Scientist: The target is bacterial 4-oxalocrotonate tautomerase.

Target sequence: MPIISVALGEGQTSTKQREELIRRLTSVAIDITKLPAQAFTVLINELPNDNIGVAGKTLAELRGSGAL

Starting antibody Fv, numbered sequentially along each chain: VH: QVQLQQSGGGLVQPGGSMKIFCAASGFTLSETLLDWVRQSPEKGLEWVAEIFAAKYGGETYYAESVKGRFTITRDDSKSRMSLQMNSLRAEDTGIYYCSGLNEHGDYWGQGTTVTVSS VL: DIQLTQTPLSLPVSLGDQASISCRSSQSLLDSKGNNYLHWYLQKPGQSPKLLIYKASNLYSGVPDRFSGSGSGTDFTLKISSVEAEDLGVYFCSQVFSKPTFGGGTKLEIK

Here is the predicted structure of the unmutated complex.
Amino acid sequence: MPIISVALGEGQTSTKQREELIRRLTSVAIDITKLPAQAFTVLINELPNDNIGVAGKTLAELRGSGAL
Amino acid sequence: QVQLQQSGGGLVQPGGSMKIFCAASGFTLSETLLDWVRQSPEKGLEWVAEIFAAKYGGETYYAESVKGRFTITRDDSKSRMSLQMNSLRAEDTGIYYCSGLNEHGDYWGQGTTVTVSS
Amino acid sequence: DIQLTQTPLSLPVSLGDQASISCRSSQSLLDSKGNNYLHWYLQKPGQSPKLLIYKASNLYSGVPDRFSGSGSGTDFTLKISSVEAEDLGVYFCSQVFSKPTFGGGTKLEIK
């Protein structure tokens, strides 16, 4: 059972955009793997901002530390 | 040396669209966190959207009230940030400020008025 | 979203008075490194906001040292040791621990 997992930050996407991600990621995966649609599970995990970091810094650090 | 100059704005009907701009001078845009903040008498200061510095991935975040309707973008070749506003509502009326944060400090544009009215 | 509640809403003063403005957060703004992601701004009539204090207690470049910030977690205070005419306007707290939010503002005015 193929699983496609998407991690997003709270505030990045709307409900309609997440629905489209599920539909379009499944469609692309069918085209590439030739497996039937029922084979795919898409998981969207919308993370709180304090659970997100880039380059070893939290979003709070990036918002608050712009060389100040 | 670092300056943010805003342009665009004006009157638009409900359901309409508008794009506003924030031009930067005196710094490298790719190293700057950029925000849109709006102000109205009813709600005070309200964060609208942000785009992180390109060196930190350039990710975008939106207030719940504008997600799916507004799109923040940066164009490093033009030293410019923009906010595309679609499906505008009366409650989107206000003064829109752009704000930049980088290693040199915190900078704000002069503000531009967006009025959504019949 | 994190709510910020400022008190008082209006603070009438005489020039030379000490002034104190409070900001209370619905959630802690303190990280494990000891940073509080709370900023203070001043907005004068017809102008954009200007940063005064960042991360609760750090004086922004060019801001007079009569301004100071204190507090941690959920309770924060901005103090002006001796109010001058150029200090009049509306003061806002702002948090960037999560998706940014602003307090409702405190108007500092001459009584």

Colleague: Every structure and outcome here is a prediction, and none rests on a binding measurement.

Scientist: The first trial combines heavy-chain Asn102Pro + Glu103Asp with light-chain Tyr37His + Tyr54Gln. What happens?

Colleague: It ranks far lower than the start, with no reliable bound structure. Originally, heavy-chain Glu103 rests against target Ala67, which neighbouring Asn102 only grazes. Light-chain Tyr37 covers target Ala60, Glu61 and Gly64, while light-chain Tyr54 contacts target Leu68 and hydrogen-bonds to its backbone. Losing those broad rings may matter, but no single mutation can be blamed.

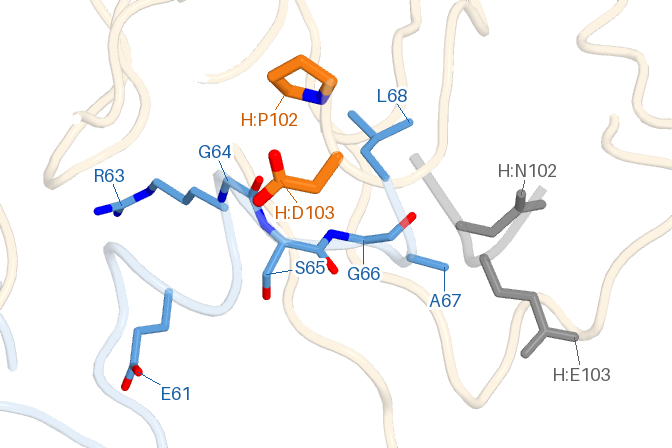
Heavy-chain Asn102Pro + Glu103Asp overlaid on the earlier pose near target Gly66 and Ala67, with old side chains gray, new ones orange and target residues blue. Here and below, any dashes link polar atoms that lie close in one sampled model; the text goes by what most predictions agree on, which may be fewer bonds.

Scientist: What about heavy-chain Tyr56Val?

Colleague: Predicted affinity is about unchanged, so the start remains the running best. This CDR-H2 tyrosine lies against target Ala55, Lys57 and Leu62, whereas valine only brushes Val54 and Leu62. The ring's contacts appear to contribute little.

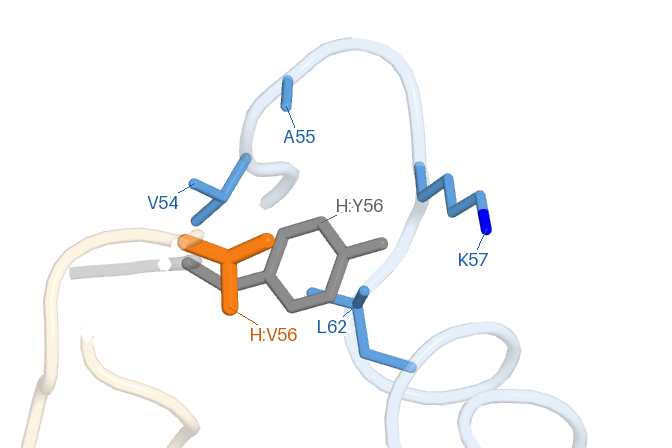
Heavy-chain Tyr56Val beside target Val54, Ala55, Lys57 and Leu62.

Scientist: And heavy-chain Leu33Trp?

Colleague: That underperforms the start in silico. The CDR-H1 leucine sits against target Arg63, and with tryptophan the complex cannot be placed with confidence. The large indole may not fit beside the arginine.

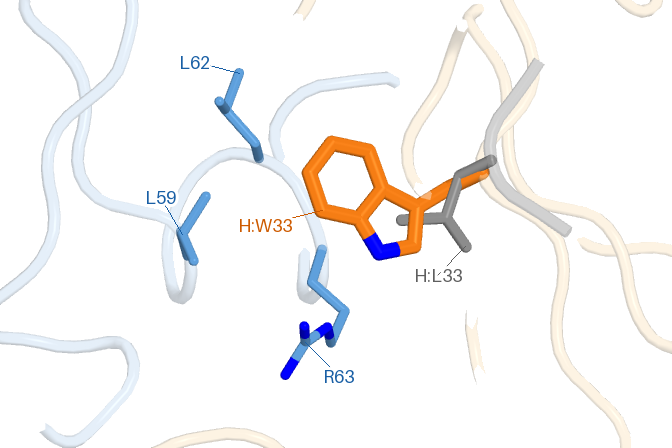
Heavy-chain Leu33Trp near target Leu59, Leu62 and Arg63.

Scientist: How does light-chain Lys99Leu do?

Colleague: Predicted affinity rises, and this becomes the running best. Lysine in this CDR-L3 position only skims the target, while leucine settles against target Glu10, Gly11 and Asn49. A nonpolar side chain can cover backbone and the carbon portions of polar residues. That fit seems to outweigh the loss of light-chain Tyr54's hydrogen bond to target Leu68.

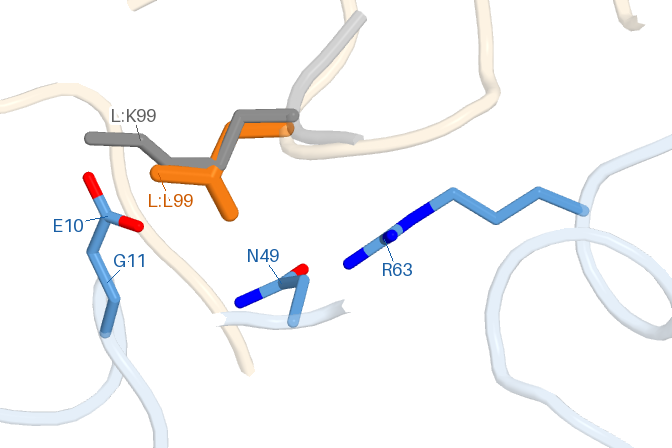
Light-chain Lys99Leu with target Glu10, Gly11, Asn49 and Arg63.

Scientist: With that leucine carried forward, what does heavy-chain Glu50Ser do?

Colleague: The predicted effect is strongly negative. The CDR-H2 glutamate lies against target Arg63 and forms a salt bridge with it. Short, neutral serine cannot supply that charge pairing, which plausibly explains why no dependable binding mode emerges.

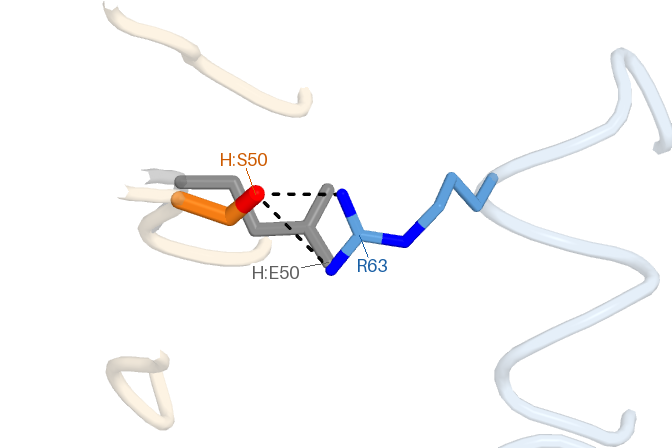
Heavy-chain Glu50Ser next to target Arg63.

Scientist: Next is heavy-chain Asp106Glu.

Colleague: It ranks higher and joins the running best. The mutation lengthens a CDR-H3 side chain while keeping its charge, but neither version touches the target consistently. Heavy-chain Leu101 gains contact with target Arg63, so the effect may be indirect, though the contacts don't really explain it.

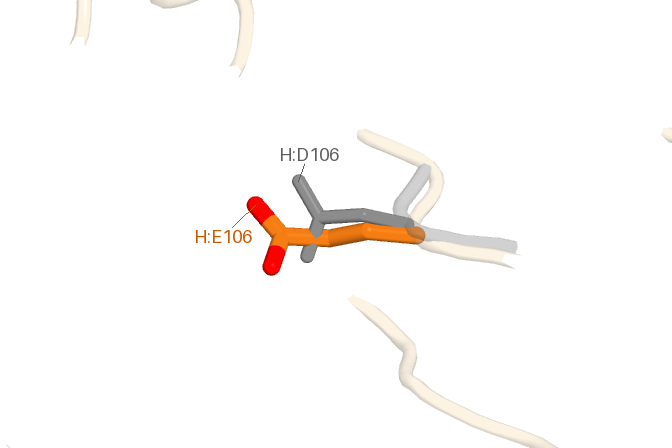
Heavy-chain Asp106Glu, with no target residue close enough to draw.

Scientist: What comes of heavy-chain Phe52Pro + Tyr56Trp + Gly105Leu with light-chain Ser98Ile?

Colleague: Predicted affinity falls sharply, and the bound arrangement becomes uncertain. Beforehand, heavy-chain Phe52 covers target Leu59, Leu62 and Arg63, heavy-chain Tyr56 meets target Val54, Ala55 and Leu62, and heavy-chain Gly105 grazes target Ala67. Light-chain Ser98 makes a backbone hydrogen bond to target Arg63. Proline could strip the cover from that hydrophobic patch and distort CDR-H2, but its effect isn't isolated.

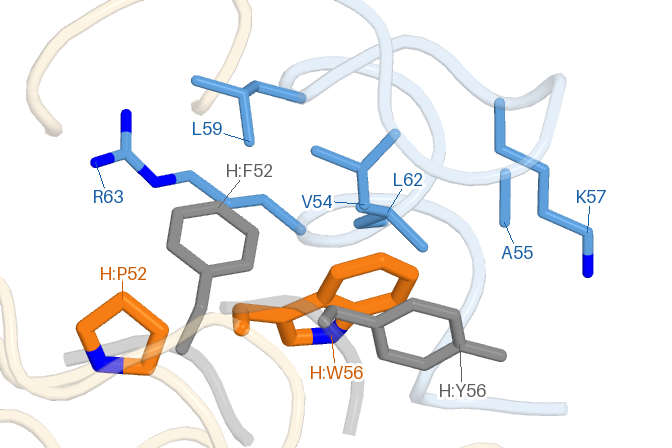
Heavy-chain Phe52Pro + Tyr56Trp near target Val54, Ala55, Leu59, Leu62 and Arg63.

Scientist: How about light-chain Val96Glu?

Colleague: It ranks lower than the running best. The CDR-L3 valine contacts target Arg63; glutamate keeps that contact, reaches Gly64 and hydrogen-bonds to the Ser65 backbone. Light-chain Tyr37 and His39 gain target Gly66 and Ser65, respectively, while heavy-chain Leu101 trades target Arg63 for Gly64. The added contacts don't account for the drop, although burying a charge may be costly in these surroundings.

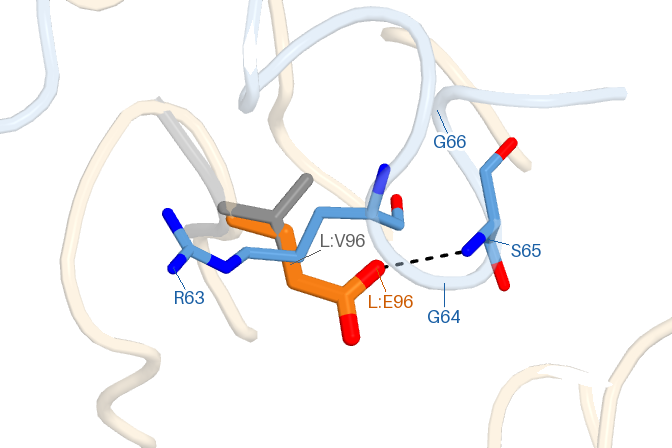
Light-chain Val96Glu beside target Arg63, Gly64, Ser65 and Gly66.

Scientist: What does heavy-chain Leu101Trp give?

Colleague: The predicted effect is roughly neutral, so leucine stays. From CDR-H3 it touches target Arg63 and Gly66, while tryptophan keeps only Gly66. Light-chain Asp1 also ceases to sit near the similarly charged target Glu10. These changes may be minor, or may cancel.

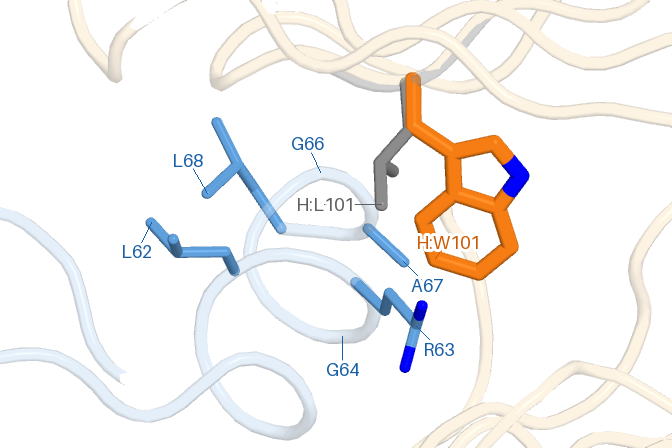
Heavy-chain Leu101Trp near target Arg63, Gly66, Ala67 and Leu68.

Scientist: And light-chain Tyr60Thr?

Colleague: It ranks about level and isn't carried forward. The CDR-L2 tyrosine leans on target Leu68, whereas the smaller threonine makes no lasting contact. That particular interaction looks dispensable.

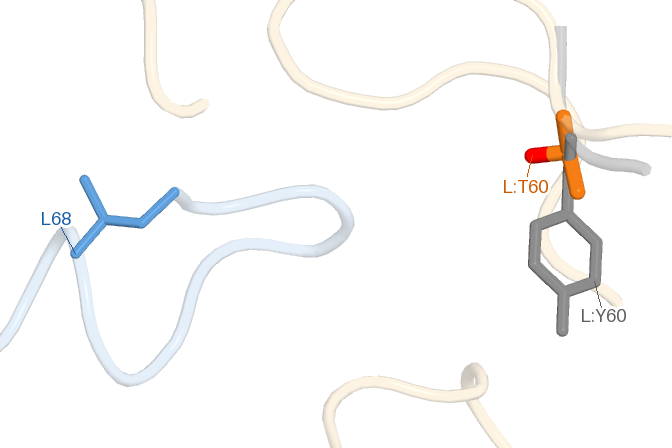
Light-chain Tyr60Thr with target Leu68.

Scientist: Suppose heavy-chain Glu103Val comes with light-chain Lys33Ile + Phe97Gly + Pro100Ser.

Colleague: The combination underperforms in silico. On the light chain, Ile33 loses lysine's salt bridge to target Glu61, Gly97 scarcely reaches target Asp50 where phenylalanine rested, and Ser100 retains little of proline's contact with target Arg63. The backbone hydrogen bond from heavy-chain position 103 shifts from target Ala67 to Gly66. Lost packing and charge pairing are plausible causes, but they can't be separated.

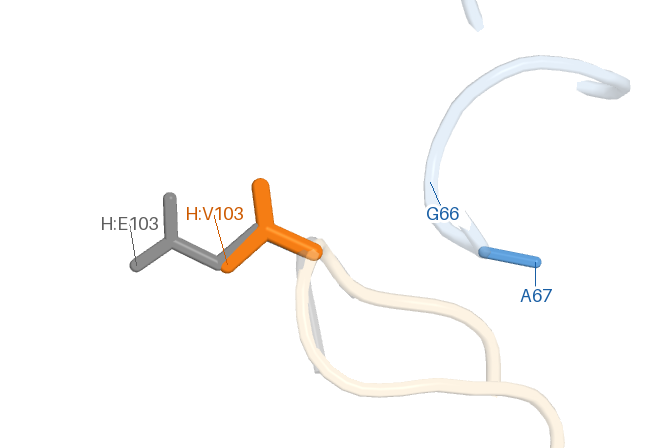
Heavy-chain Glu103Val beside target Gly66 and Ala67.

Scientist: What about heavy-chain Leu33Gly + Ala54Lys with light-chain Val96Glu + Ser98Leu?

Colleague: This outperforms the running best in silico, and all four mutations are kept. Light-chain Leu98 preserves serine's backbone hydrogen bond to target Arg63 and adds packing against Asn49 and Asp50. Light-chain Glu96 again meets target Arg63 and Gly64 and bonds to the Ser65 backbone. Heavy-chain Gly33 gives up leucine's contact with target Arg63, and heavy-chain position 54 has no stable contact before or after.

Since Val96Glu alone ranks lower, its companions either offset its cost or change its surroundings. Extra packing or more room around the arginine could help, but no mutation earns the credit individually.

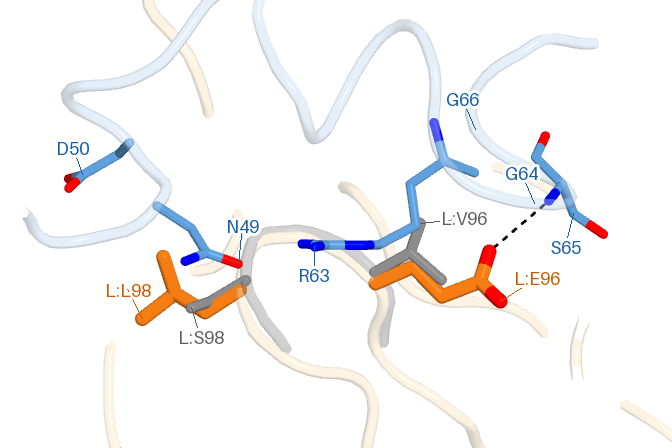
Light-chain Val96Glu + Ser98Leu with target Asn49, Asp50 and Arg63 through Gly66.

Scientist: From there, how does light-chain Leu99Phe fare?

Colleague: It ranks much lower. Leucine fits against target Glu10, Gly11 and Asn49, but phenylalanine yields no trustworthy complex. Being hydrophobic seems insufficient here, and the rigid ring may be too bulky.

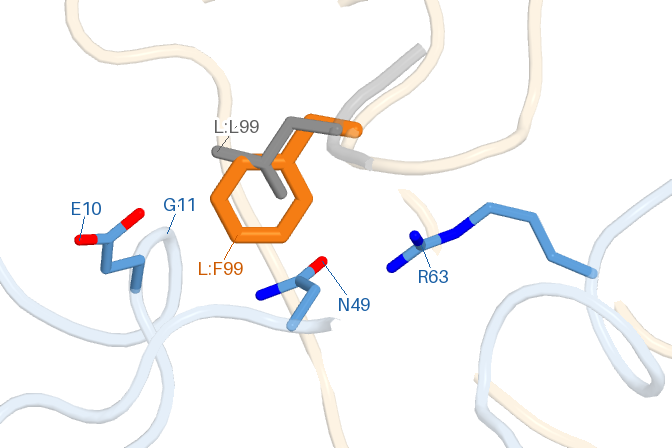
Light-chain Leu99Phe overlaid on the earlier pose near target Glu10, Gly11, Asn49 and Arg63.

Scientist: Next is light-chain Tyr37Ser + Tyr54Arg + Tyr60Arg + Glu96Gln.

Colleague: Predicted affinity falls steeply, leaving the new contacts unresolved. In the running best, light-chain Tyr37 covers target Ala60, Glu61 and Gly66, light-chain Tyr54 and Tyr60 meet target Leu68, and light-chain Glu96 bonds to target Ser65. Removing the rings and adding positive charge beside a leucine could both hurt, though their shares are unknown.

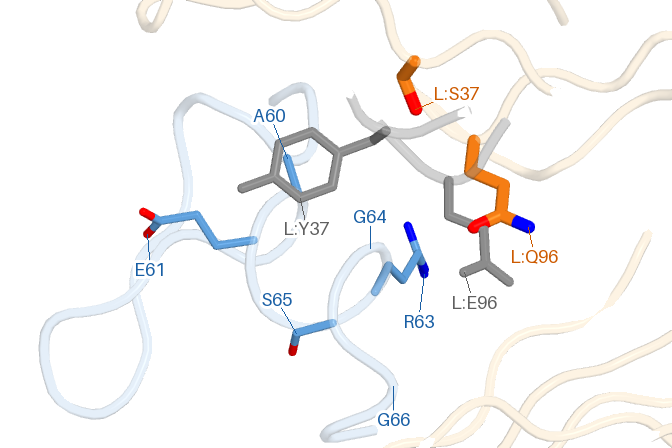
Light-chain Tyr37Ser + Glu96Gln near target Ala60, Glu61 and Arg63 through Gly66.

Scientist: And heavy-chain Glu50Pro with light-chain Tyr60Gly + Glu96Ile + Pro100Arg?

Colleague: That underperforms badly in silico, with no convincing placement on the target. Heavy-chain Glu50 and light-chain Glu96 and Pro100 all border target Arg63, while light-chain Tyr60 touches target Leu68. Removing the acids, including the salt-bridge partner, and introducing a positive charge probably makes the site hostile to the target's arginine.

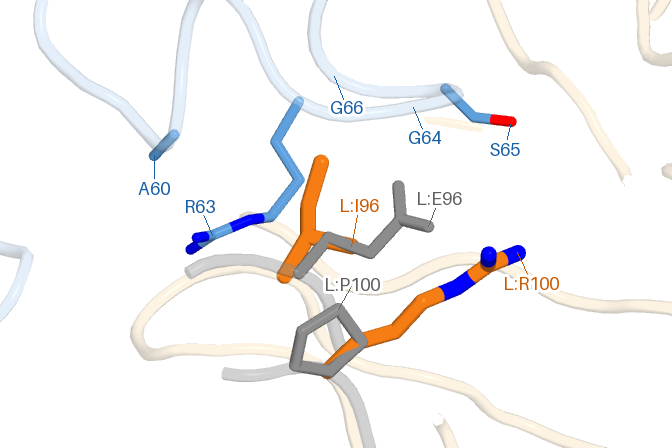
Light-chain Glu96Ile + Pro100Arg overlaid on the earlier pose near target Ala60 and Arg63 through Gly66.

Scientist: What does the reversion, light-chain Leu99Lys, do?

Colleague: Its predicted effect is large and negative. Leucine's fit against target Glu10, Gly11 and Asn49 gives way to an uncertain binding mode. The starting design does form a modelled complex with lysine here, so the intervening mutations may have increased the reliance on leucine.

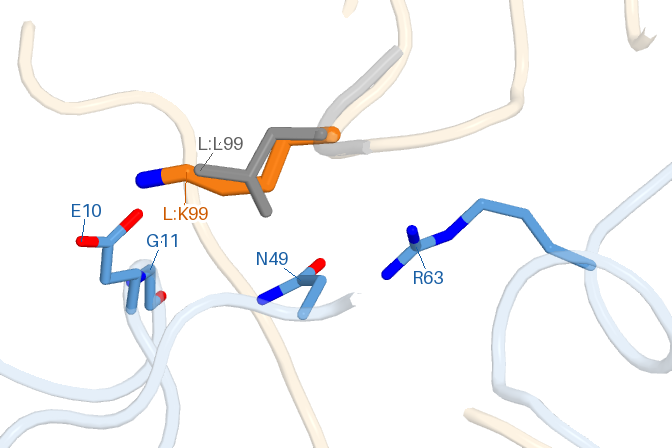
Light-chain Leu99Lys overlaid on the earlier pose beside target Glu10, Gly11, Asn49 and Arg63.

Scientist: How about light-chain Tyr54Ile?

Colleague: The design ranks far lower. Isoleucine at this framework position still contacts target Leu68, as tyrosine does. However, light-chain Lys55 loses its hydrogen bond to that residue's backbone, and heavy-chain Leu101 loses target Ala67. The flat ring may hold the target's tail where these neighbours can reach it.

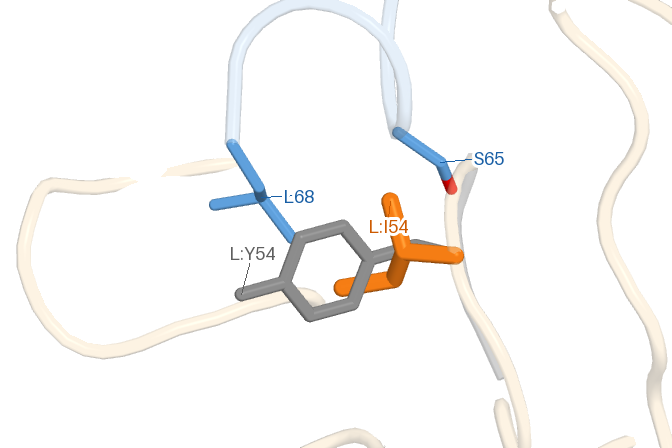
Light-chain Tyr54Ile with target Ser65 and Leu68.

Scientist: What happens with light-chain Pro100Arg alone?

Colleague: Predicted affinity falls a long way. The CDR-L3 proline rests against target Arg63, and the variant has no well-defined bound structure. Arginine could crowd and repel the target's arginine, while also freeing a loop that proline constrains.

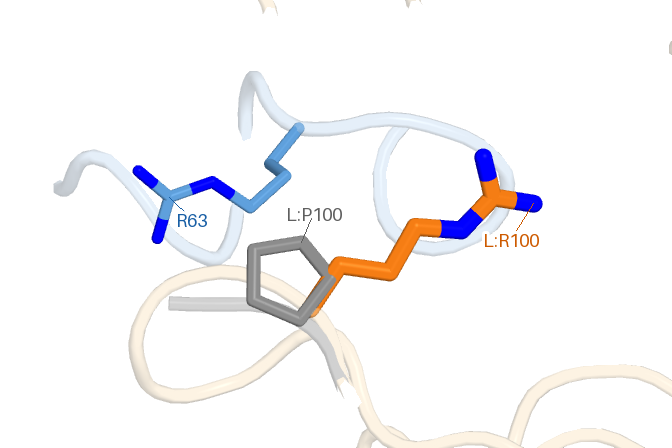
Light-chain Pro100Arg overlaid on the earlier pose next to target Arg63.

Scientist: Which design is best overall?

Colleague: The one carrying heavy-chain Leu33Gly + Ala54Lys + Asp106Glu and light-chain Val96Glu + Ser98Leu + Lys99Leu. It ranks far higher than the start, with moderate confidence in its predicted interface.

Final sequence: VH: QVQLQQSGGGLVQPGGSMKIFCAASGFTLSETGLDWVRQSPEKGLEWVAEIFAKKYGGETYYAESVKGRFTITRDDSKSRMSLQMNSLRAEDTGIYYCSGLNEHGEYWGQGTTVTVSS VL: DIQLTQTPLSLPVSLGDQASISCRSSQSLLDSKGNNYLHWYLQKPGQSPKLLIYKASNLYSGVPDRFSGSGSGTDFTLKISSVEAEDLGVYFCSQEFLLPTFGGGTKLEIK

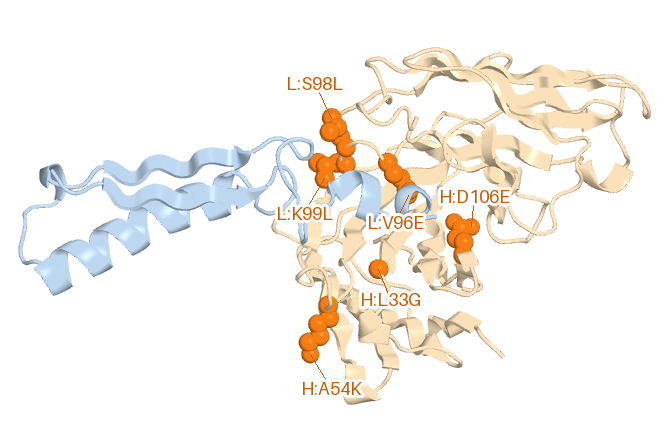
The whole final complex, with the target pale blue, the binder pale orange and side chains that differ from the start as orange spheres.

Scientist: So what does this target want from a binder?

Colleague: The predictions favor an acidic, uncrowded site for target Arg63, with heavy-chain Glu50 supplying the salt bridge and compact light-chain Pro100 alongside. They also favor leucine at light-chain 99, against target Glu10, Gly11 and Asn49, and tyrosine at light-chain 54, against target Leu68. Glutamate at heavy-chain 106 helps for unclear reasons. Light-chain Glu96 and Leu98 are supported only as a set with heavy-chain Gly33 and Lys54.

The rings of heavy-chain Phe52 and light-chain Tyr37, and the salt bridge from light-chain Lys33, look worth keeping, though they change only in combinations. Heavy-chain Glu59, Tyr61, Tyr62 and Lys67 engage the target between Gly9 and Ser14 but go untested. Heavy-chain 56 and 101 and light-chain 60 each tolerate the single substitution tried.

The predictions disfavor removing the acid at heavy-chain 50, putting tryptophan or arginine beside target Arg63, placing phenylalanine or lysine at light-chain 99, and exchanging the ring at light-chain 54 for isoleucine.